# Substitutions in a minibinder against a pithovirus sulfhydryl oxidase

The target was a sulfhydryl oxidase from pithoviruses.

Target sequence: MCDPISTDPKKFGCGVWFSIHMLARNCKKDSDEDNFISFMNMISQTIPCKRCREHCVRFMETHKMENFKGLIDNFGNRIGLFKWSVSIHNSVNLRLGKPLVNMSDAYMIYDADIMCQDKCGTD

Starting binder sequence: MKTLREILREILEFLESNPADTYEDLGAEEFRDLAREYMDVVDAEDPDDPDFSPSDSDVFIALLDFMAGDVSKSEFIAVLRKALAQ

Structure prediction before any mutation:
């Protein structure tokens, strides 16, 4: 359940992970990547589960987001930070005993074009 | 606590002794326990330690990719062997 009031790691994770993946998926230029990195640094400090927070901080220290900037495929898509975001999520899933998600499924889950239709943003 | 090299060797030995080619076929509770133990070792390392740095990062992400199905067993074994050969 994605309830922003909840501090339960399962409930907290749903909304937080959605935000992480959508921001990473939609990086189009260098400033988007810098904004994502700033967002991750802020949210890692506020994760209410101490064990989850420590793990995410260690993952971020060991697997620097800066090394995933500017990785552009043959079609011009920035792919590095989205891969990074799936990797940190899979590391949390490993610790929690949950199934890991492959990149094909991750791209389908967080494809803004599939999620958005002509009425996206119409309230 | 095991060193990073010790846990990587255990993972390699497990994969080499098991005929299954994919994580799903490993029957995989013992492997998942090893993977969590590796994650605990990585989480305990000093990321600024010059003796430990970038190849270890590559290995953990390759482990996750193997468990997610993005990397084959033989590809992951090659990563493990390269890391252990230094």
């Amino acid at each position: 359940m994605c309830d922003p009031i909840s501090t339960d790691p399962k409930k907290f994770g749903c909304g937080v992970w959605f935000s992480i993946h959508m921001l990473a998926r939609n990086c189009k230029k260098d400033s988007d990547e810098d904004n994502f990195i700033s967002f991750m640094n802020m949210i890692s400090q506020t994760i209410p589960c101490k064990r989850c927070r420590e793990h995410c901080v260690r993952f971020m220290e060991t697997h620097k987001m800066e090394n995933f900037k500017g990785l552009i495929d043959n079609f011009g898509n920035r792919i590095g930070l989205f891969k990074w975001s799936v990797s940190i999520h899979n590391s949390v899933n490993l610790r929690l005993g949950k199934p890991l998600v492959n990149m094909s499924d991750a791209y389908m889950i967080y494809d803004a074009d599939i999620m958005c239709q002509d009425k996206c943003g119409t309230d | 606590m095991k060193t990073l090299r010790e846990i990587l060797r255990e993972i390699l030995e497990f994969l080499e002794s098991n005929p299954a080619d994919t994580y799903e076929d490993l029957g995989a509770e013992e492997f998942r326990d090893l993977a969590r133990e590796y994650m605990d070792v990585v989480d305990a390392e000093d990321p600024d330690d010059p003796d430990f740095s970038p190849s270890d990062s590559d290995v953990f992400i390759a482990l996750l990719d193997f468990m997610a199905g993005d990397v084959s067993k033989s590809e992951f074994i090659a990563v493990l062997r390269k890391a252990l050969a230094q």

All structures and binding outcomes were computed predictions, not measurements.

## Proline 47 to tyrosine and alanine 68 to histidine

The first candidate replaced the binder's Pro47, a loop residue against target Glu61, and Ala68, which met target Leu100 and Asn102 from helix 3. With tyrosine and histidine in their places, predicted binding was greatly reduced. The binder could not be placed reliably. Either larger ring may have crowded the interface, but their effects were not separated.

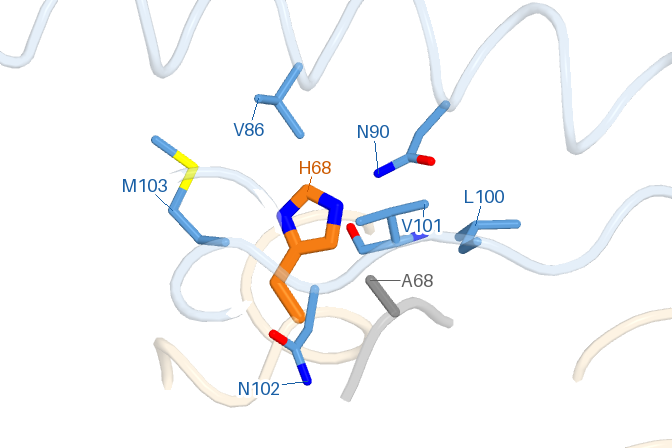
Alanine 68 to histidine near target Leu100 and Asn102, with the old side chain gray, the new one orange and target residues blue. Throughout, dashed lines are the polar contacts of just the one model drawn; some don't hold up in repeat predictions, and the text doesn't count them.

## Isoleucine 61 to glutamine and leucine 64 to arginine

In binder helix 3, Ile61 touched target His63, while Leu64 lay against target Ser87, Asn90, Ser91, Leu94 and Leu100. Put simply, the two substitutions were predicted to make the binder stick far less tightly. No dependable arrangement emerged. Burying a charge at position 64 was a plausible cause, although arginine was not tested alone.

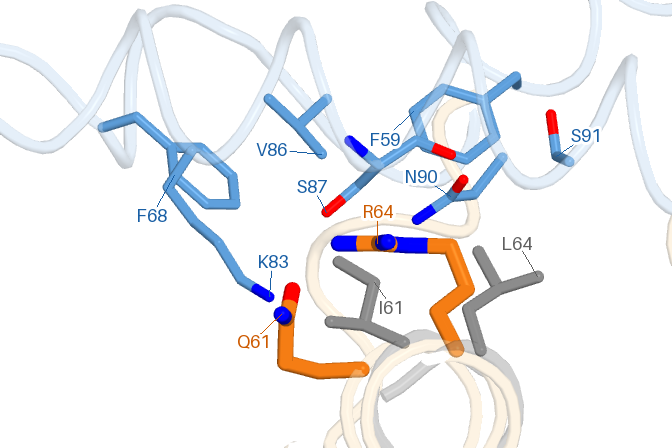
Isoleucine 61 to glutamine and leucine 64 to arginine, overlaid on the earlier design's pose near target Phe59, Ser87 and Asn90.

## Leucine 64 to tyrosine

This candidate changed only the binder's Leu64, seated between target Leu100 and the target helix bearing Ser87 to Leu94. The modelled complex bound far less tightly than the incumbent, still the starting design. Its geometry was too uncertain to assign contacts, perhaps because the site lacked room for a phenol ring.

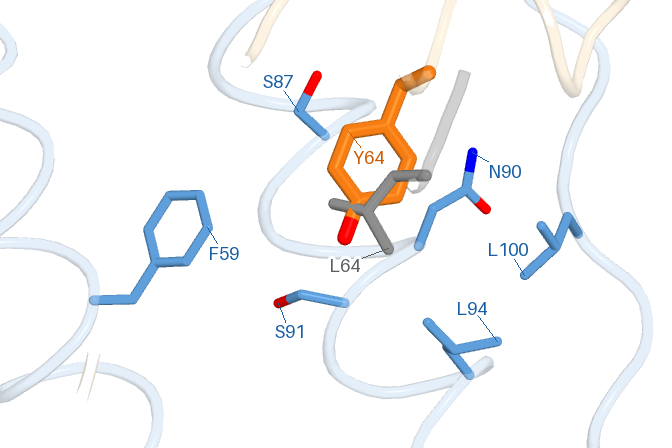
Leucine 64 to tyrosine among target Ser87, Asn90, Ser91, Leu94 and Leu100.

## Isoleucine 61 to glutamine

The binder's Ile61, which rested on target His63, was next changed alone. With glutamine there, predicted binding was maintained, and the incumbent stayed. Gln61 hydrogen-bonded to target Ser87, possibly offsetting the lost packing. This tolerance pointed to Arg64 as the main liability in the earlier pair.

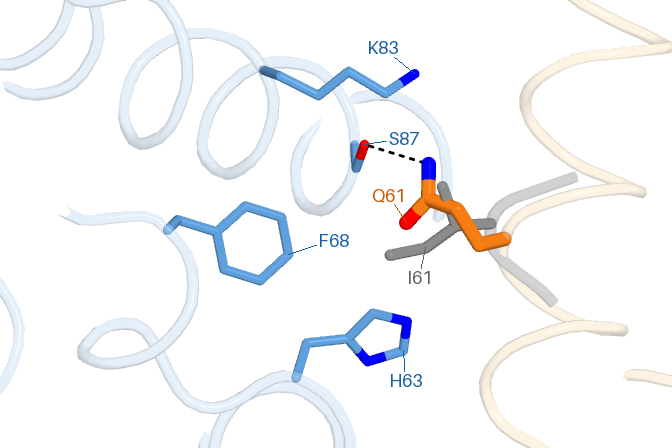
Isoleucine 61 to glutamine near target His63 and Ser87.

## Serine 57 to threonine

Ser57, in binder helix 3, hydrogen-bonded to the target's His63 and Thr62 backbone. The threonine version was expected to stick about as before and was not kept. Thr57 made a backbone hydrogen bond with target His63, suggesting that another small hydroxyl-bearing residue could fit.

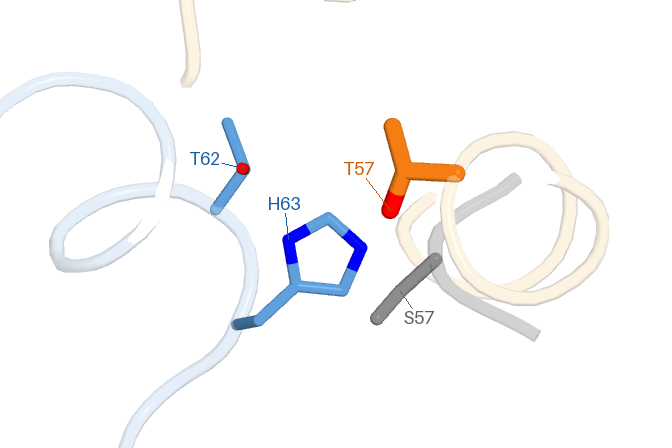
Serine 57 to threonine beside target Thr62 and His63.

## Arginine 32 to lysine

Arg32, in binder helix 2, only grazed target Leu94. The modelled complex of the lysine variant bound about as tightly as the incumbent, which was retained. Lys32 made no persistent target contact, so exchanging positive side chains at this peripheral site probably mattered little.

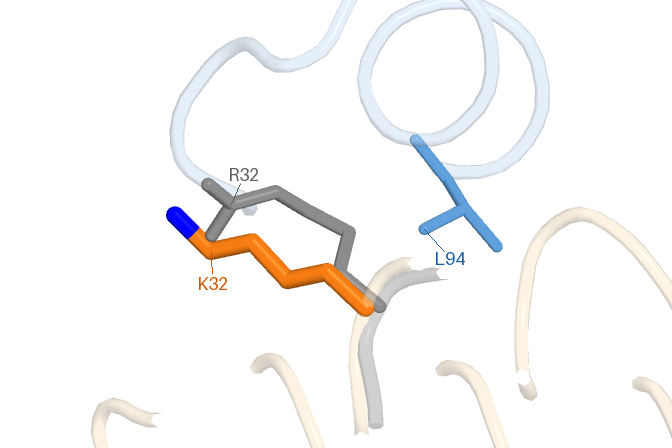
Arginine 32 to lysine near target Leu94.

## Proline 47 to glutamate

The binder's loop residue Pro47 leaned on target Glu61. With glutamate substituted, computed binding was essentially unchanged, and proline was kept. Glu47 lay close to the likewise negative target Glu61; solvent exposure or loop flexibility may have softened the repulsion.

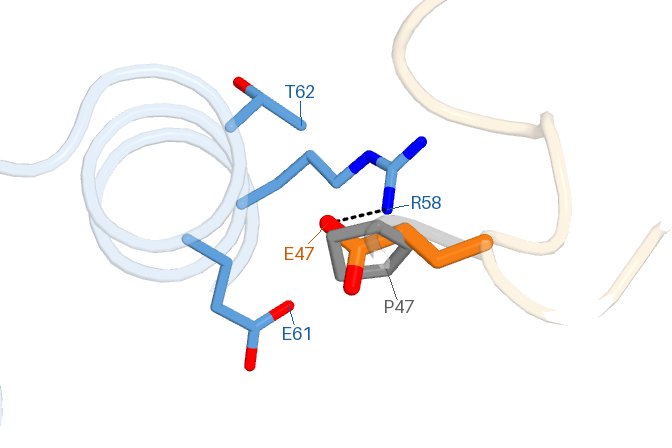
Proline 47 to glutamate near target Arg58, Glu61 and Thr62.

## Glutamate 45 to leucine

In the same binder loop, Glu45 made a backbone hydrogen bond with target Arg58. Leucine was predicted to make the binder stick more tightly, and this candidate became the incumbent. Leu45 preserved that bond, while binder Arg36 gained packing against target Arg95 and binder Ser57 a backbone hydrogen bond with target His63. The unchanged local contact did not explain the gain, which may have been indirect.

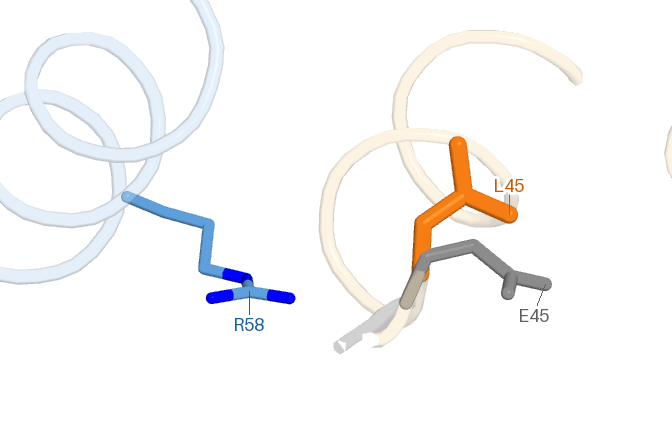
Glutamate 45 to leucine beside target Arg58.

## Isoleucine 61 to asparagine

In the Leu45 incumbent, binder Ile61 still touched target His63. The modelled complex of the asparagine variant bound far less tightly. Asn61 hydrogen-bonded to that histidine, and binder Met39 lost contact with target His55. Since glutamine had been tolerated, polarity alone was an unlikely cause; asparagine may have lacked both isoleucine's nonpolar surface and glutamine's reach to target Ser87.

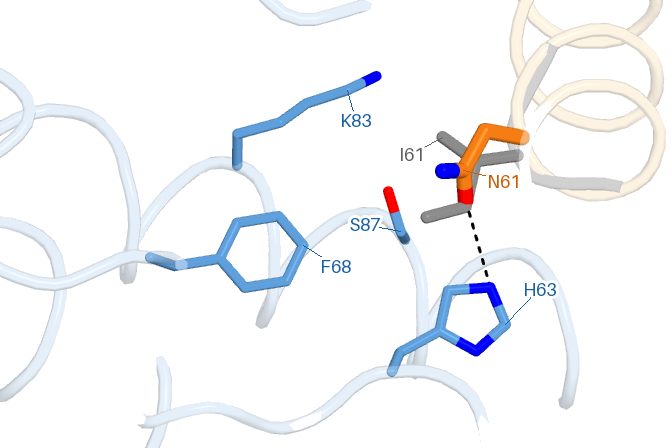
Isoleucine 61 to asparagine near target His63, Phe68 and Ser87.

## Methionine 67 to isoleucine

Met67, in binder helix 3, lay against target Leu94. With isoleucine in its place, predicted binding fell sharply. Ile67 touched target Leu100 instead, while binder Leu64 lost its contact with that residue. The shorter, branched side chain probably could not reproduce methionine's flexible reach and disturbed the neighbouring packing.

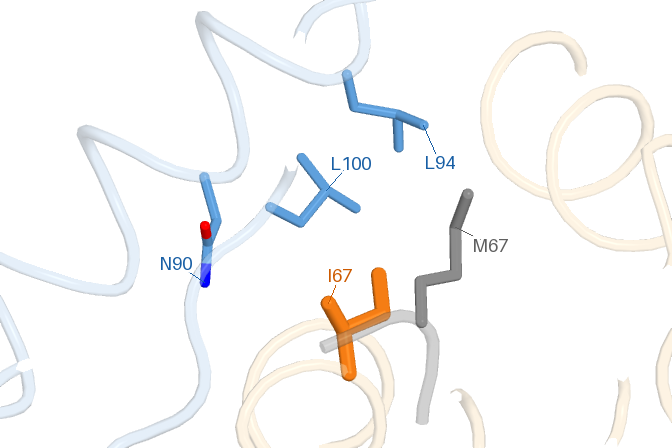
Methionine 67 to isoleucine near target Leu94 and Leu100.

## Leucine 64 to valine

The incumbent's Leu64 contacted target Ser87, Asn90, Ser91 and Leu100. In short, valine was predicted to make the binder stick far less tightly. Val64 reached only Asn90 and Ser91 of that group and presumably underfilled the site. Together with the tyrosine result, this suggested a narrow preference for leucine's size and shape.

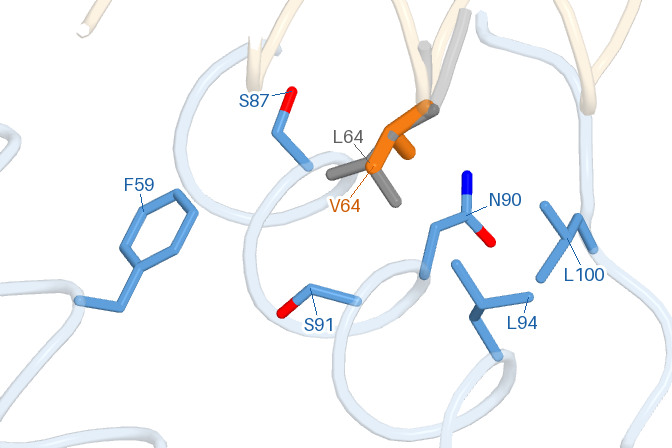
Leucine 64 to valine among target Ser87, Asn90, Ser91 and Leu100.

## Valine 42 to phenylalanine

Val42, in binder helix 2, had no lasting contact with the target. The modelled complex of the phenylalanine variant bound more tightly than the incumbent, and the substitution was carried forward with Leu45. Phe42 packed against target Thr62 and His63 and made a backbone hydrogen bond with target Arg58. The ring apparently bridged a gap that valine could not, outweighing some lost packing along binder helix 3.

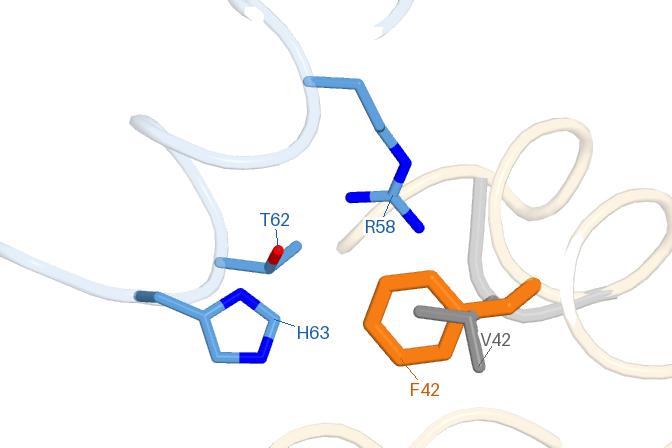
Valine 42 to phenylalanine near target Arg58, Thr62 and His63.

## Isoleucine 61 to leucine

Binder Ile61 also met target His63 in the new incumbent. With leucine substituted, predicted binding was maintained, and isoleucine was retained. Leu61 touched target Phe59 and His63. Leucine resembles asparagine in size, so its tolerance suggested that a side chain of this length needed to be nonpolar here.

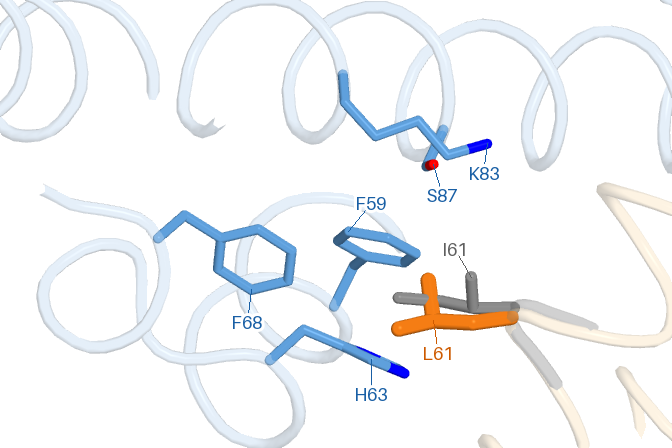
Isoleucine 61 to leucine near target Phe59 and His63.

## Alanine 35 to arginine and proline 54 to glutamine

Ala35, in binder helix 2, touched target Leu94, whereas Pro54, in binder helix 3, had no consistent partner on the target. Together, the substitutions were predicted to make the binder stick more tightly, and both entered the incumbent. Arg35 still packed against target Leu94, probably through its aliphatic stem, and Gln54 gained a hydrogen bond to target Asn67. Binder Phe60 also gained contact with target Phe59 and His63. Either substitution, or both, could have produced the improvement.

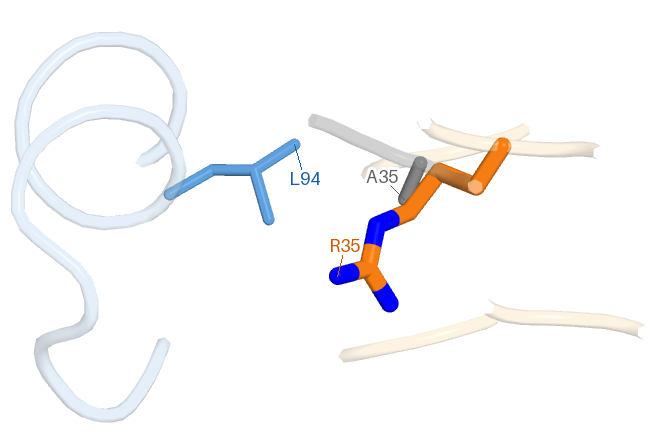
Alanine 35 to arginine beside target Leu94.

## Serine 57 to histidine

Binder Ser57 sat against target His63 and formed backbone-mediated hydrogen bonds with it and target Thr62. The modelled complex of the histidine variant bound less tightly than the incumbent. His57 kept those bonds and added packing against target Thr62, but binder Phe42 and Phe52 lost theirs, and binder Gln54 lost its bond to target Asn67. The ring probably made its contact by displacing its neighbours.

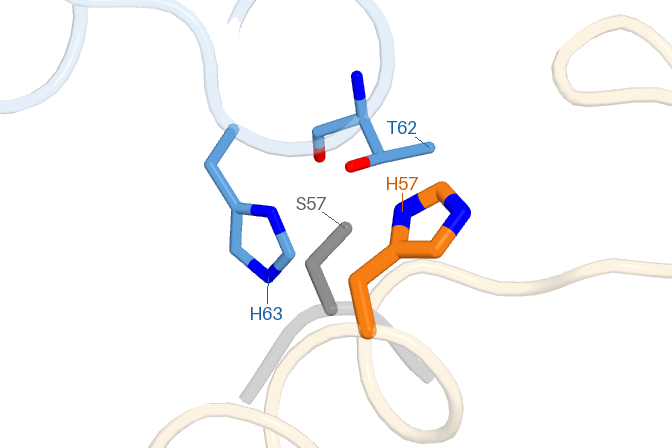
Serine 57 to histidine beside target Thr62 and His63.

## Phenylalanine 42 to aspartate and phenylalanine 60 to valine

Binder Phe42 covered target Thr62 and His63, and Phe60, in binder helix 3, met target Phe59, His63 and Ser91. With both substitutions applied, predicted binding was reduced. Asp42 formed salt bridges with target Arg58 and Arg95, while Val60 touched only target His63. The new charge pairs apparently did not repay the lost aromatic packing, although neither substitution was tested alone.

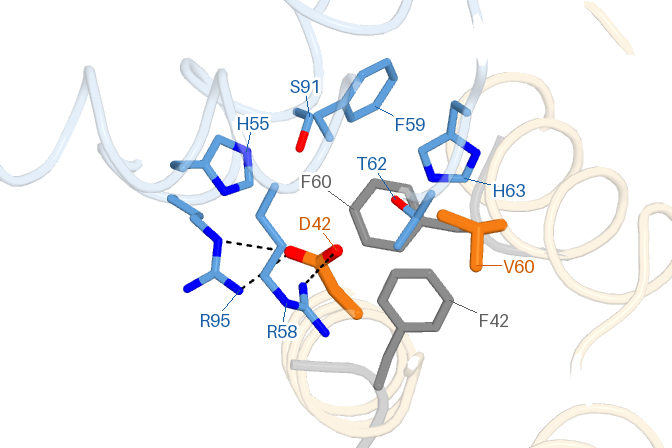
Phenylalanine 42 to aspartate and phenylalanine 60 to valine near target Arg58, Phe59, His63 and Arg95.

## Alanine 68 to valine

The incumbent's Ala68 touched target Asn102. The valine version was expected to stick about as tightly as before and was not adopted. Val68 contacted target Leu100, Val101 and Asn102, so this loop seemed to accommodate modest extra bulk without rewarding it.

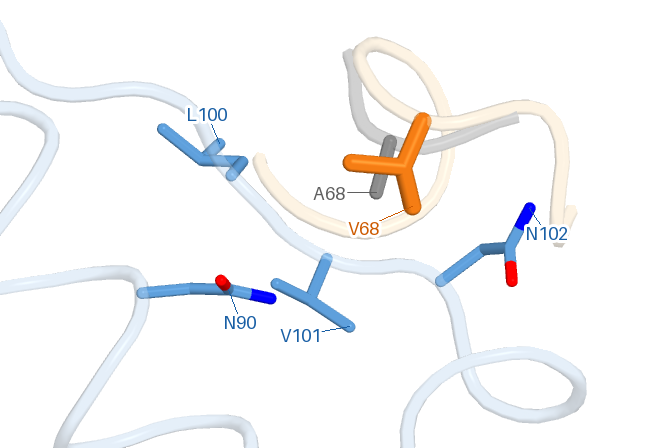
Alanine 68 to valine near target Leu100, Val101 and Asn102.

## The final design and the target's preferences

The best design combined glutamate 45 to leucine, valine 42 to phenylalanine, alanine 35 to arginine and proline 54 to glutamine. It was predicted to bind far better than the starting design, through a confidently modelled interface.

Final binder sequence: MKTLREILREILEFLESNPADTYEDLGAEEFRDLRREYMDVFDALDPDDPDFSQSDSDVFIALLDFMAGDVSKSEFIAVLRKALAQ

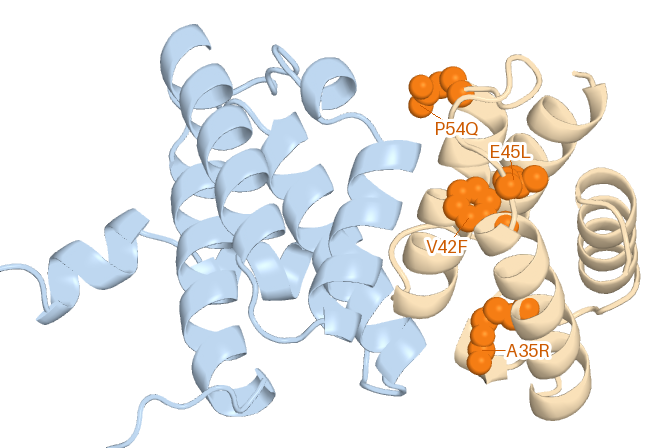
The final complex, with the target pale blue, the binder pale orange and side chains that differ from the start shown as orange spheres.

The predictions favored closely fitted nonpolar side chains on binder helix 3: leucine at 64 against target Ser87, Asn90, Ser91 and Leu94, methionine at 67 against target Leu94, and isoleucine or leucine at 61, where glutamine was also tolerated. Around target Thr62 and His63, they favored phenylalanine at binder position 42 and a small residue, serine or threonine, at 57, with binder Phe60 packed alongside. Leucine was preferred to glutamate at binder position 45, and binder Arg35 and Gln54 were favored as a pair.

The modelled interface also included binder Met39 against target Leu94 and Arg95, binder Asp70 against target Asn102 and Met103, and salt bridges from binder Asp43 and Asp65 to target Arg95 and Lys83, respectively. None of these binder positions was varied.

In the binder, the predictions disfavored the larger and smaller residues tried at 64, isoleucine at 67, asparagine at 61 and histidine at 57, as well as Tyr47 paired with His68 and Asp42 paired with Val60. Overall, they favored filling open space while preserving existing packing over trading that packing for new polar contacts.